# Antibody replacements against a long-chain-fatty-acid–CoA ligase

The target is a long-chain-fatty-acid–CoA ligase from Cupriavidus basilensis, possibly just one domain of it. The site combines a helix near the end of the sequence, its flanking loops and neighboring strands.

Target sequence: MDARGFVRILDRKKDMVLVSGFNVYPNEIEEVIARLAGVGECAVVGIADARSGEVVKAFIVRTPGGELTEEMVLLHCRESLAAYKVPKAIEFIAELPKSTVGKILRRHLHETQDQ

Starting antibody Fv: VH: QVQLQQSGAELMKPGASVKISCKATGYTFTNHSIEWVKQRPGHGLEWIGEIRPLNGDTHYNEKFKGKATFTADKSSNTAYMQLSSLTSEDSAVYYCARLSIRDGIYRFYWGQGTSVTVSS VL: DIKMTQSPSSMYASLGERVTITCKASQDVNNYLNWFQQKPGKSPKTLIYRGTNLLDGVPSRFSGSGSGQDYSLTISSLEYEDMGIYYCLQTASLTMTFGSGTKLEIK

Backbone model:
Amino acid sequence: MDARGFVRILDRKKDMVLVSGFNVYPNEIEEVIARLAGVGECAVVGIADARSGEVVKAFIVRTPGGELTEEMVLLHCRESLAAYKVPKAIEFIAELPKSTVGKILRRHLHETQDQ
Amino acid sequence: QVQLQQSGAELMKPGASVKISCKATGYTFTNHSIEWVKQRPGHGLEWIGEIRPLNGDTHYNEKFKGKATFTADKSSNTAYMQLSSLTSEDSAVYYCARLSIRDGIYRFYWGQGTSVTVSS
Amino acid sequence: DIKMTQSPSSMYASLGERVTITCKASQDVNNYLNWFQQKPGKSPKTLIYRGTNLLDGVPSRFSGSGSGQDYSLTISSLEYEDMGIYYCLQTASLTMTFGSGTKLEIK
Repeated sequence: MDARGFVRILDRKKDMVLVSGFNVYPNEIEEVIARLAGVGECAVVGIADARSGEVVKAFIVRTPGGELTEEMVLLHCRESLAAYKVPKAIEFIAELPKSTVGKILRRHLHETQDQ
Repeated sequence: QVQLQQSGAELMKPGASVKISCKATGYTFTNHSIEWVKQRPGHGLEWIGEIRPLNGDTHYNEKFKGKATFTADKSSNTAYMQLSSLTSEDSAVYYCARLSIRDGIYRFYWGQGTSVTVSS
Repeated sequence: DIKMTQSPSSMYASLGERVTITCKASQDVNNYLNWFQQKPGKSPKTLIYRGTNLLDGVPSRFSGSGSGQDYSLTISSLEYEDMGIYYCLQTASLTMTFGSGTKLEIK
């Protein structure tokens, strides 16, 4: 890993998801999901998992009139991502929580988990 | 059900350090961040920062960088805040709190507060 | 950081009066604004979330209004139990910030 690679990892450390000891970077998964027809926006976070420590959860806003399903997203992800990077949970939402400058408020997404 | 139980009042000398605990019960500790808040008489509430127990990620209000340090112990479901180099300005009640967003409804759960007094 | 200017800092009102407390943010907070009540010796308690939404169990005499940078908390008819300090909090940025507080006293 060169100096640019090292800097990139440090810049993403807060958002990194650790799945069974493997580093998972939300933007990699977001880019894969965003290429699927029917995805308007997406954001990826880590959530607690008893077995893996963390697993990936995706929040997806559908394009208007879209019929995108969880199964379609999972199938797409499995073709493009290693198994541990594939979301274990998917939630479709009406809109992503954003600051007024368009930055995703990941703190708000984290806090949507049930007890 | 959700309860944040804080450690007891502290009387400290200037220059010392103090560590306040916040034990969480009634929910899965790693599912939510812990917020830390300072309240001085006449100064209202100030957000110090937060820690995400799941992975140890922290975010500090710039005003408190170097003053406050957060840790979390997943095995005991306890978050900690350490305040260093205490001065009289650090005399306050300190709260831990947890945000929950369920079905779009925002709710904060608060600890009972920990009074810290730094003798002059 | 987003600065929250809360006013008034204190007020004295009679039972049954309509009371309004305001918060102005230095930037648009997109309704990521909460209102809290704190009674003496107690922890704060959420009244209003997302600018305008009354939390379950909060009396209907409380309401929140506003958008963008300008938010208000209204008590339509003041009751004795409403005495305390009121705070707004924005959660629209990584650094959360409270308003300075409004102490509400009954004549």

All structures and binding outcomes here are computed predictions, and none comes from an experiment. Numbering is sequential along each chain, not by an antibody scheme. Antibody residues are marked heavy or light, and unmarked residues belong to the target. Each candidate is built on and compared with the working design, the best so far.

## 1. Heavy S33Y + heavy D57N + light A92L

Heavy S33, in CDR-H1, hydrogen-bonds to E111 through side chain and backbone. Heavy D57 grazes K14, and light A92 grazes S99 and L105.

Predicted affinity rises, and this becomes the working design. Heavy Y33 keeps the backbone bond, lies against R107 and H110, and hydrogen-bonds to H110. Light L92 rests on S99, and heavy E35 gains a salt bridge to R107. The larger side chains probably fill the interface better, though their contributions are not separated here.

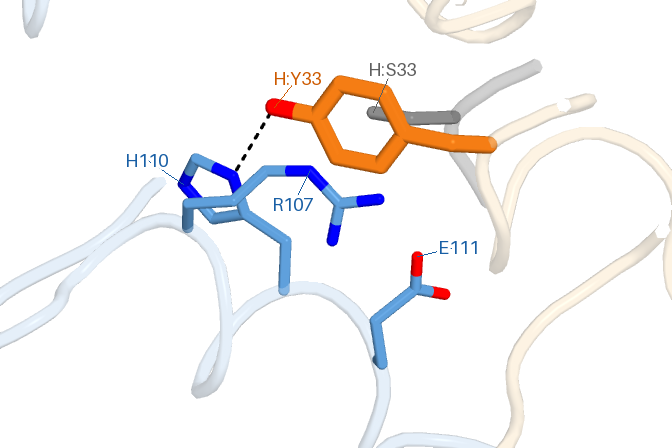
Heavy S33Y beside R107, H110 and E111, with the old side chain gray, the new one orange and target residues blue. In every panel, a dashed line is a polar contact in that particular model; a bond that most other predictions lack is treated as absent in the text.

## 2. Light N30R

Light N30, in CDR-L1, hydrogen-bonds to the K98 backbone and sits against T100.

The candidate scores far below the working design. Arginine keeps the bond but loses the T100 contact. A long, positive side chain may fit poorly beside this lysine-bearing loop.

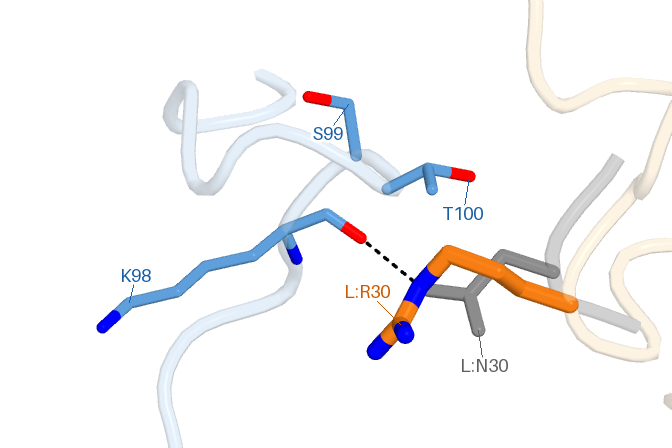
Light N30R beside target K98, S99 and T100.

## 3. Heavy Y33T

Heavy Y33 contacts R107 and H110, and its backbone bonds to E111.

Predicted affinity falls sharply. Threonine adds a side-chain bond to E111 but gives up R107 and H110, and the heavy E35 salt bridge disappears. The ring's reach along the helix seems more valuable than a small hydroxyl-bearing residue's bond to E111.

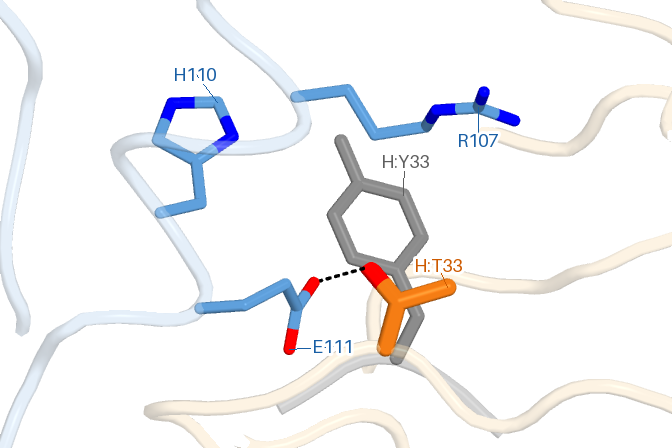
Heavy Y33T with target R107, H110 and E111.

## 4. Heavy E50D + heavy R52F + heavy I105V

In CDR-H2, heavy E50 forms a salt bridge with R107, while heavy R52 bonds to the G46 backbone and leans on H110. Heavy I105 has no lasting target contact.

The set is predicted to destabilize the complex greatly. Aspartate keeps the bridge and phenylalanine still meets H110, but the G46 bond goes and heavy Y33 leaves H110. Those losses may contribute, but no single replacement can be blamed.

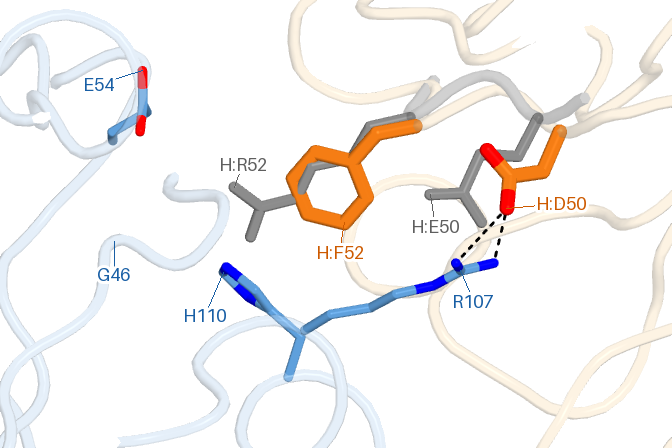
Heavy R52F + heavy E50D with target G46, E54, R107 and H110.

## 5. Heavy H32R + heavy R52Y + heavy D103G

Heavy H32 hydrogen-bonds to E111 and D114, heavy R52 engages G46 and H110, and heavy D103 makes no consistent contact.

This candidate scores far below the working design. It cannot be placed reliably on the target, so contacts offer no explanation.

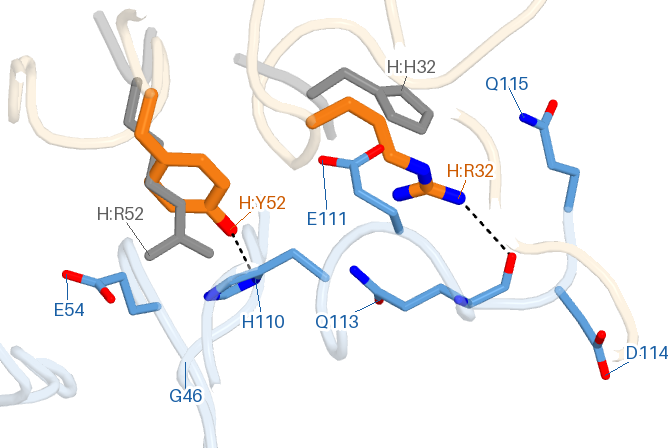
Heavy H32R + heavy R52Y with target G46, E54, H110, E111 and Q113 to Q115.

## 6. Heavy T28I + heavy R102Q + light L92F

Heavy T28 brushes D114, heavy R102 lies against Q115, and light L92 rests on S99.

Predicted affinity drops steeply, and no dependable binding arrangement emerges. Lost positive charge near the acidic tail or crowding at S99 could contribute, but both are guesses.

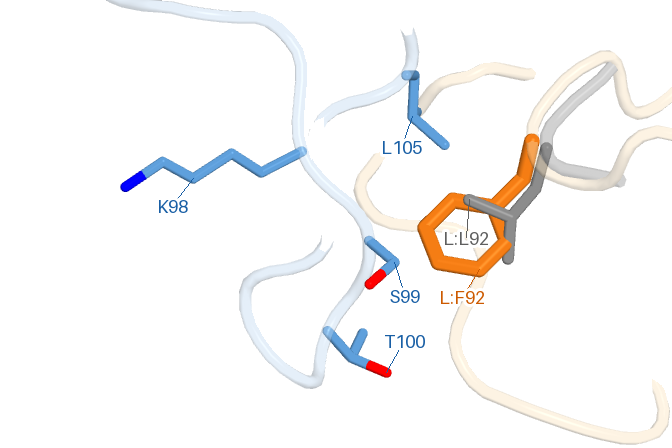
Light L92F with target K98, S99, T100 and L105.

## 7. Heavy L99S + heavy Y106F + light L94F

In CDR-H3, heavy L99 touches E111, and heavy Y106 rests on and hydrogen-bonds to H108. Light L94 lies along R107.

The replacements are predicted to destabilize the complex. Serine finds a hydrogen bond to R107, but neither phenylalanine holds a target contact. The new bond probably cannot repay the lost coverage of the helix.

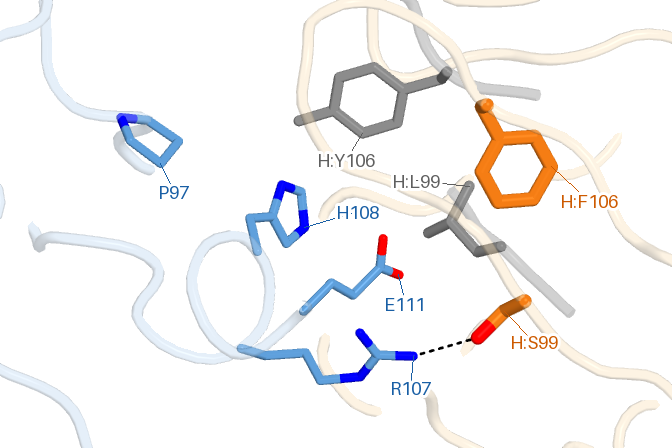
Heavy L99S + heavy Y106F near target P97, R107, H108 and E111.

## 8. Heavy R52F

Heavy R52 bonds to the G46 backbone and sits against H110.

Predicted affinity falls a long way, and the antibody's placement becomes uncertain. Phenylalanine cannot donate arginine's hydrogen bond, which may matter with the surrounding residues as they stand.

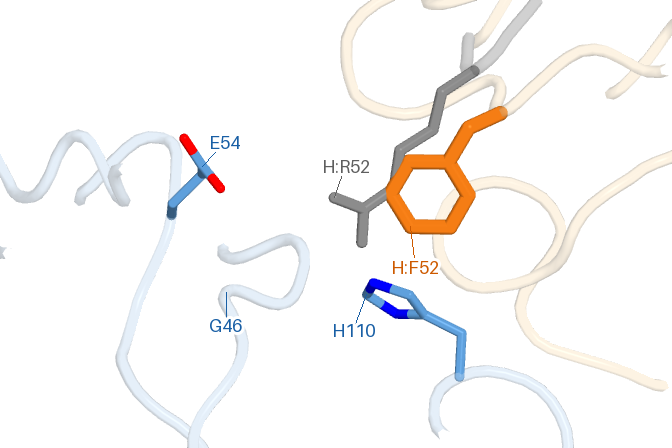
Heavy R52F beside target G46, E54 and H110.

## 9. Heavy R98N + heavy I101E + light N30R

Heavy R98 skims D114. Heavy I101 nestles among H108, E111 and T112, pairing backbones with E111. Light N30 engages K98 and T100.

The candidate scores far below the working design and yields no trustworthy pose. Glutamate near E111 could be repelled, but light N30R is already very costly alone, so the other effects remain unknown.

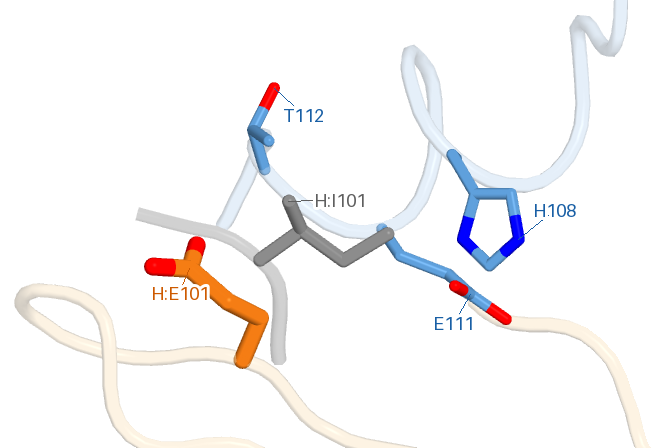
Heavy I101E among target H108, E111 and T112.

## 10. Heavy T30W + heavy Y33N + heavy E35W

Heavy T30 grazes A48, and the heavy Y33 ring covers R107 and H110. Heavy E35 bridges to R107 while lying near the like charge of E111.

Predicted affinity falls. Heavy W30 settles on A48, but heavy N33 touches only E111 and heavy W35 finds no stable partner. Losses at R107 and H110 plausibly outweigh the added contact and relieved repulsion.

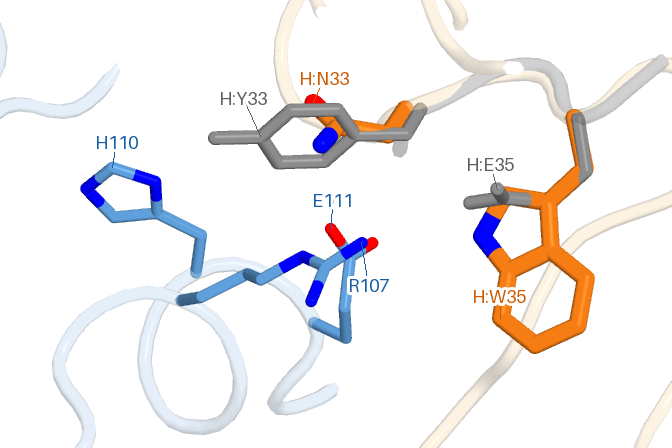
Heavy Y33N + heavy E35W with target R107, H110 and E111.

## 11. Heavy E50D + heavy R52F + light T91H

Heavy E50 pairs with R107, and heavy R52 contacts G46 and H110. Light T91, in CDR-L3, bonds to H108 through its backbone.

The combination is predicted to stabilize the complex and is carried forward. Heavy D50 keeps the salt bridge, heavy F52 meets H110, and light H91 adds a side-chain hydrogen bond to H108. The G46 bond and the heavy Y33 contacts with H110 are lost, as in candidate 4, so those losses alone do not decide the result. The new H108 bond may compensate, but light T91H is never tested alone, and candidate 4 also carries heavy I105V.

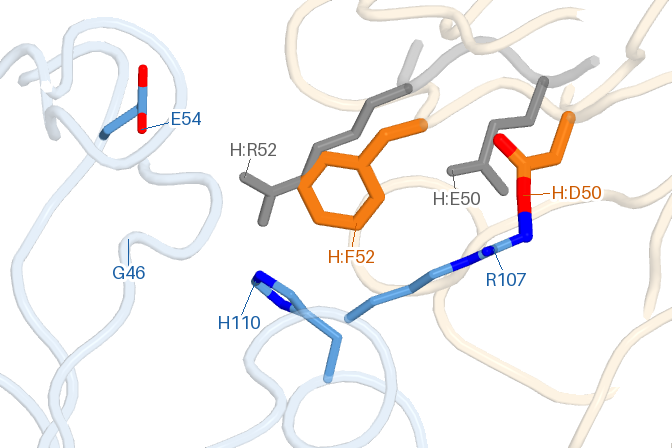
Heavy R52F + heavy E50D beside target G46, E54, R107 and H110.

## 12. Heavy H32R

Heavy H32 now lies against E111, Q113 and Q115, hydrogen-bonding to E111 and the backbones of H110 and Q115.

The candidate scores below the working design. Arginine bonds to the Q113 and Q115 backbones but no longer to H110 or E111. Compact histidine seems better suited to linking helix and tail.

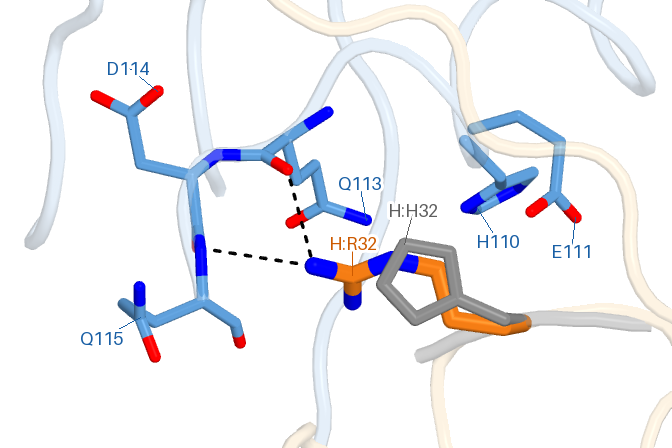
Heavy H32R with target H110, E111 and Q113 to Q115.

## 13. Heavy E35W + heavy I101H + heavy Y106E

Heavy E35 bridges to R107, heavy I101 touches H108, E111 and T112, and heavy Y106 now only brushes P97 and H108.

A large fall in predicted affinity follows. Tryptophan and glutamate hold no target contact, histidine misses H108, and heavy R98 loses its salt bridge to E111. Poorer charge pairing along the helix is a likely contributor.

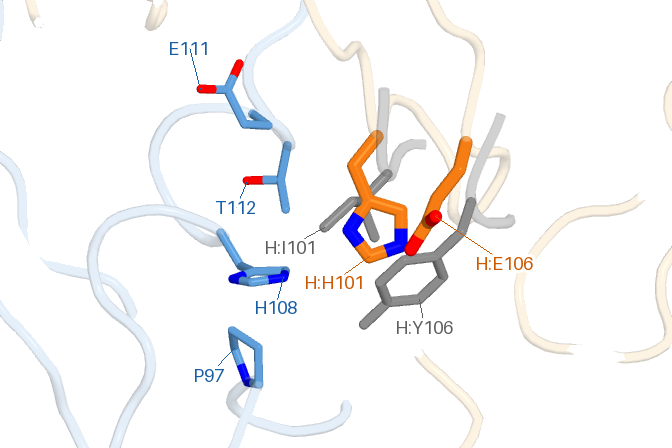
Heavy I101H + heavy Y106E near target P97, H108, E111 and T112.

## 14. Heavy T30A

Heavy T30, in CDR-H1, makes only glancing contact with A48.

The candidate scores above the working design and replaces it. Alanine is just as peripheral, but heavy N31 trades its Q113 contact for a bond to the A48 backbone, and heavy N57 bonds to the K14 backbone. The benefit may be indirect, with a smaller side chain letting nearby loops settle.

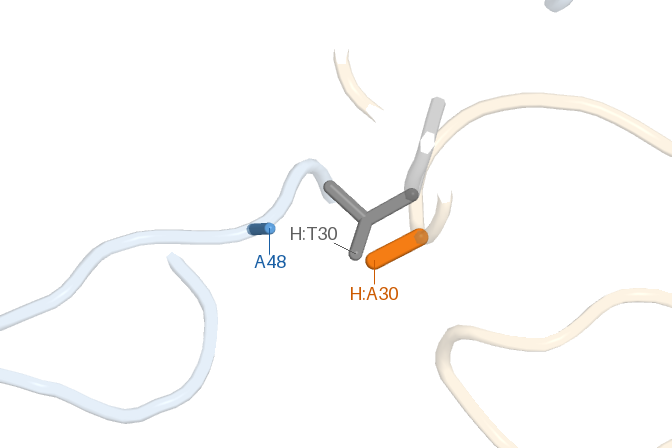
Heavy T30A beside target A48.

## 15. Heavy T28N + heavy L54F + heavy I101V

Heavy T28 rests on Q115, heavy L54 covers I47, A48 and E54 on the strands, and heavy I101 contacts H108, E111 and T112.

The set is predicted to destabilize the complex severely. Asparagine releases Q115, phenylalanine shifts from I47 to G53, and the shorter valine misses H108. Shape seems to matter even where hydrophobic character is kept, although the effects cannot be separated.

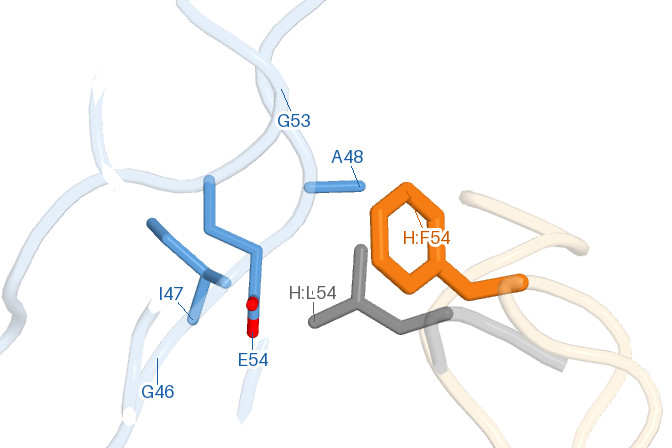
Heavy L54F with target G46, I47, A48, G53 and E54.

## 16. Light Y32W

Light Y32, in CDR-L1, bonds to the K98 backbone and lies against L105 and H108.

Predicted affinity falls sharply. Tryptophan keeps these contacts and adds P97, so local contacts do not explain the result. Heavy H32 loses Q115 and heavy N57 loses K14, suggesting that the larger ring may shift the whole antibody.

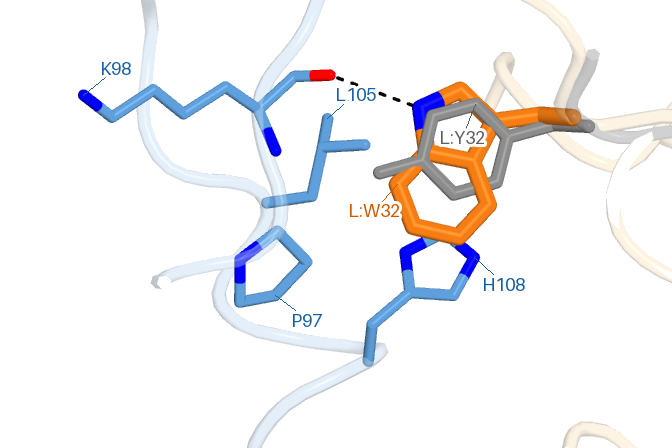
Light Y32W among target P97, K98, L105 and H108.

## 17. Heavy H32N + heavy R102G + light N30Y

Heavy H32 links H110 and E111 with the tail, heavy R102 forms a salt bridge with D114, and light N30 engages K98 and T100.

The candidate scores far below the working design, with no reliable geometry to inspect. Glycine cannot keep the salt bridge, but any of the replacements could be responsible.

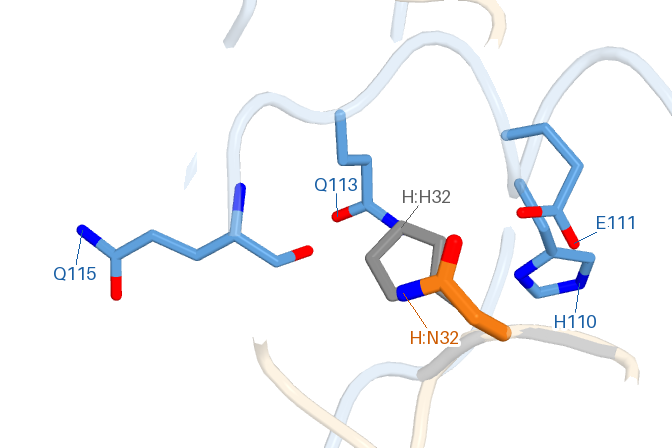
Heavy H32N, laid onto the earlier design's pose, with target H110, E111, Q113 and Q115.

## The final design and what the target favors

The best design is candidate 14, whose predicted affinity is far above that of the start. It carries heavy T30A + S33Y + E50D + R52F + D57N and light T91H + A92L, and its interface is modelled with confidence.

Final sequence: VH: QVQLQQSGAELMKPGASVKISCKATGYTFANHYIEWVKQRPGHGLEWIGDIFPLNGNTHYNEKFKGKATFTADKSSNTAYMQLSSLTSEDSAVYYCARLSIRDGIYRFYWGQGTSVTVSS VL: DIKMTQSPSSMYASLGERVTITCKASQDVNNYLNWFQQKPGKSPKTLIYRGTNLLDGVPSRFSGSGSGQDYSLTISSLEYEDMGIYYCLQHLSLTMTFGSGTKLEIK

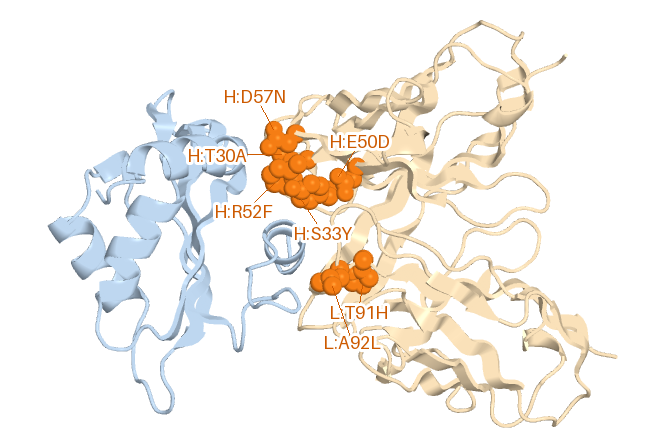
The whole final complex, with the target pale blue, the antibody pale orange and side chains that differ from the start as orange spheres.

The predictions favor a binder centered on the helix from R107 to T112, with its charges matched: acidic heavy D50 faces R107, and basic heavy R98 faces E111. Aliphatic heavy L99 and heavy I101 cover the helix, while aromatic heavy Y33 and heavy F52 lie against R107 and H110, respectively. Histidines at heavy 32 and light 91 offer compact hydrogen-bonding partners for E111 and H108. The preference for heavy F52 is conditional, appearing only alongside heavy D50 and light H91.

Around this core, the favored design keeps leucine at heavy 54 on the strands, a small residue at heavy 30, asparagines at heavy 31 and heavy 57 for target backbone bonds, and basic heavy R102 for D114. Light N30 and light Y32 hold the K98 backbone, and light L92 covers S99 and L105.

The predictions argue against arginine at light 30 or heavy 32, tryptophan at light 32, and a small polar residue in place of heavy Y33. Less certainly, because the evidence comes from combined replacements, they disfavor tryptophan at heavy 35 and changes to heavy I101. Overall, they favor side chains that fit their own patch while preserving the hold on helix, loops and tail together.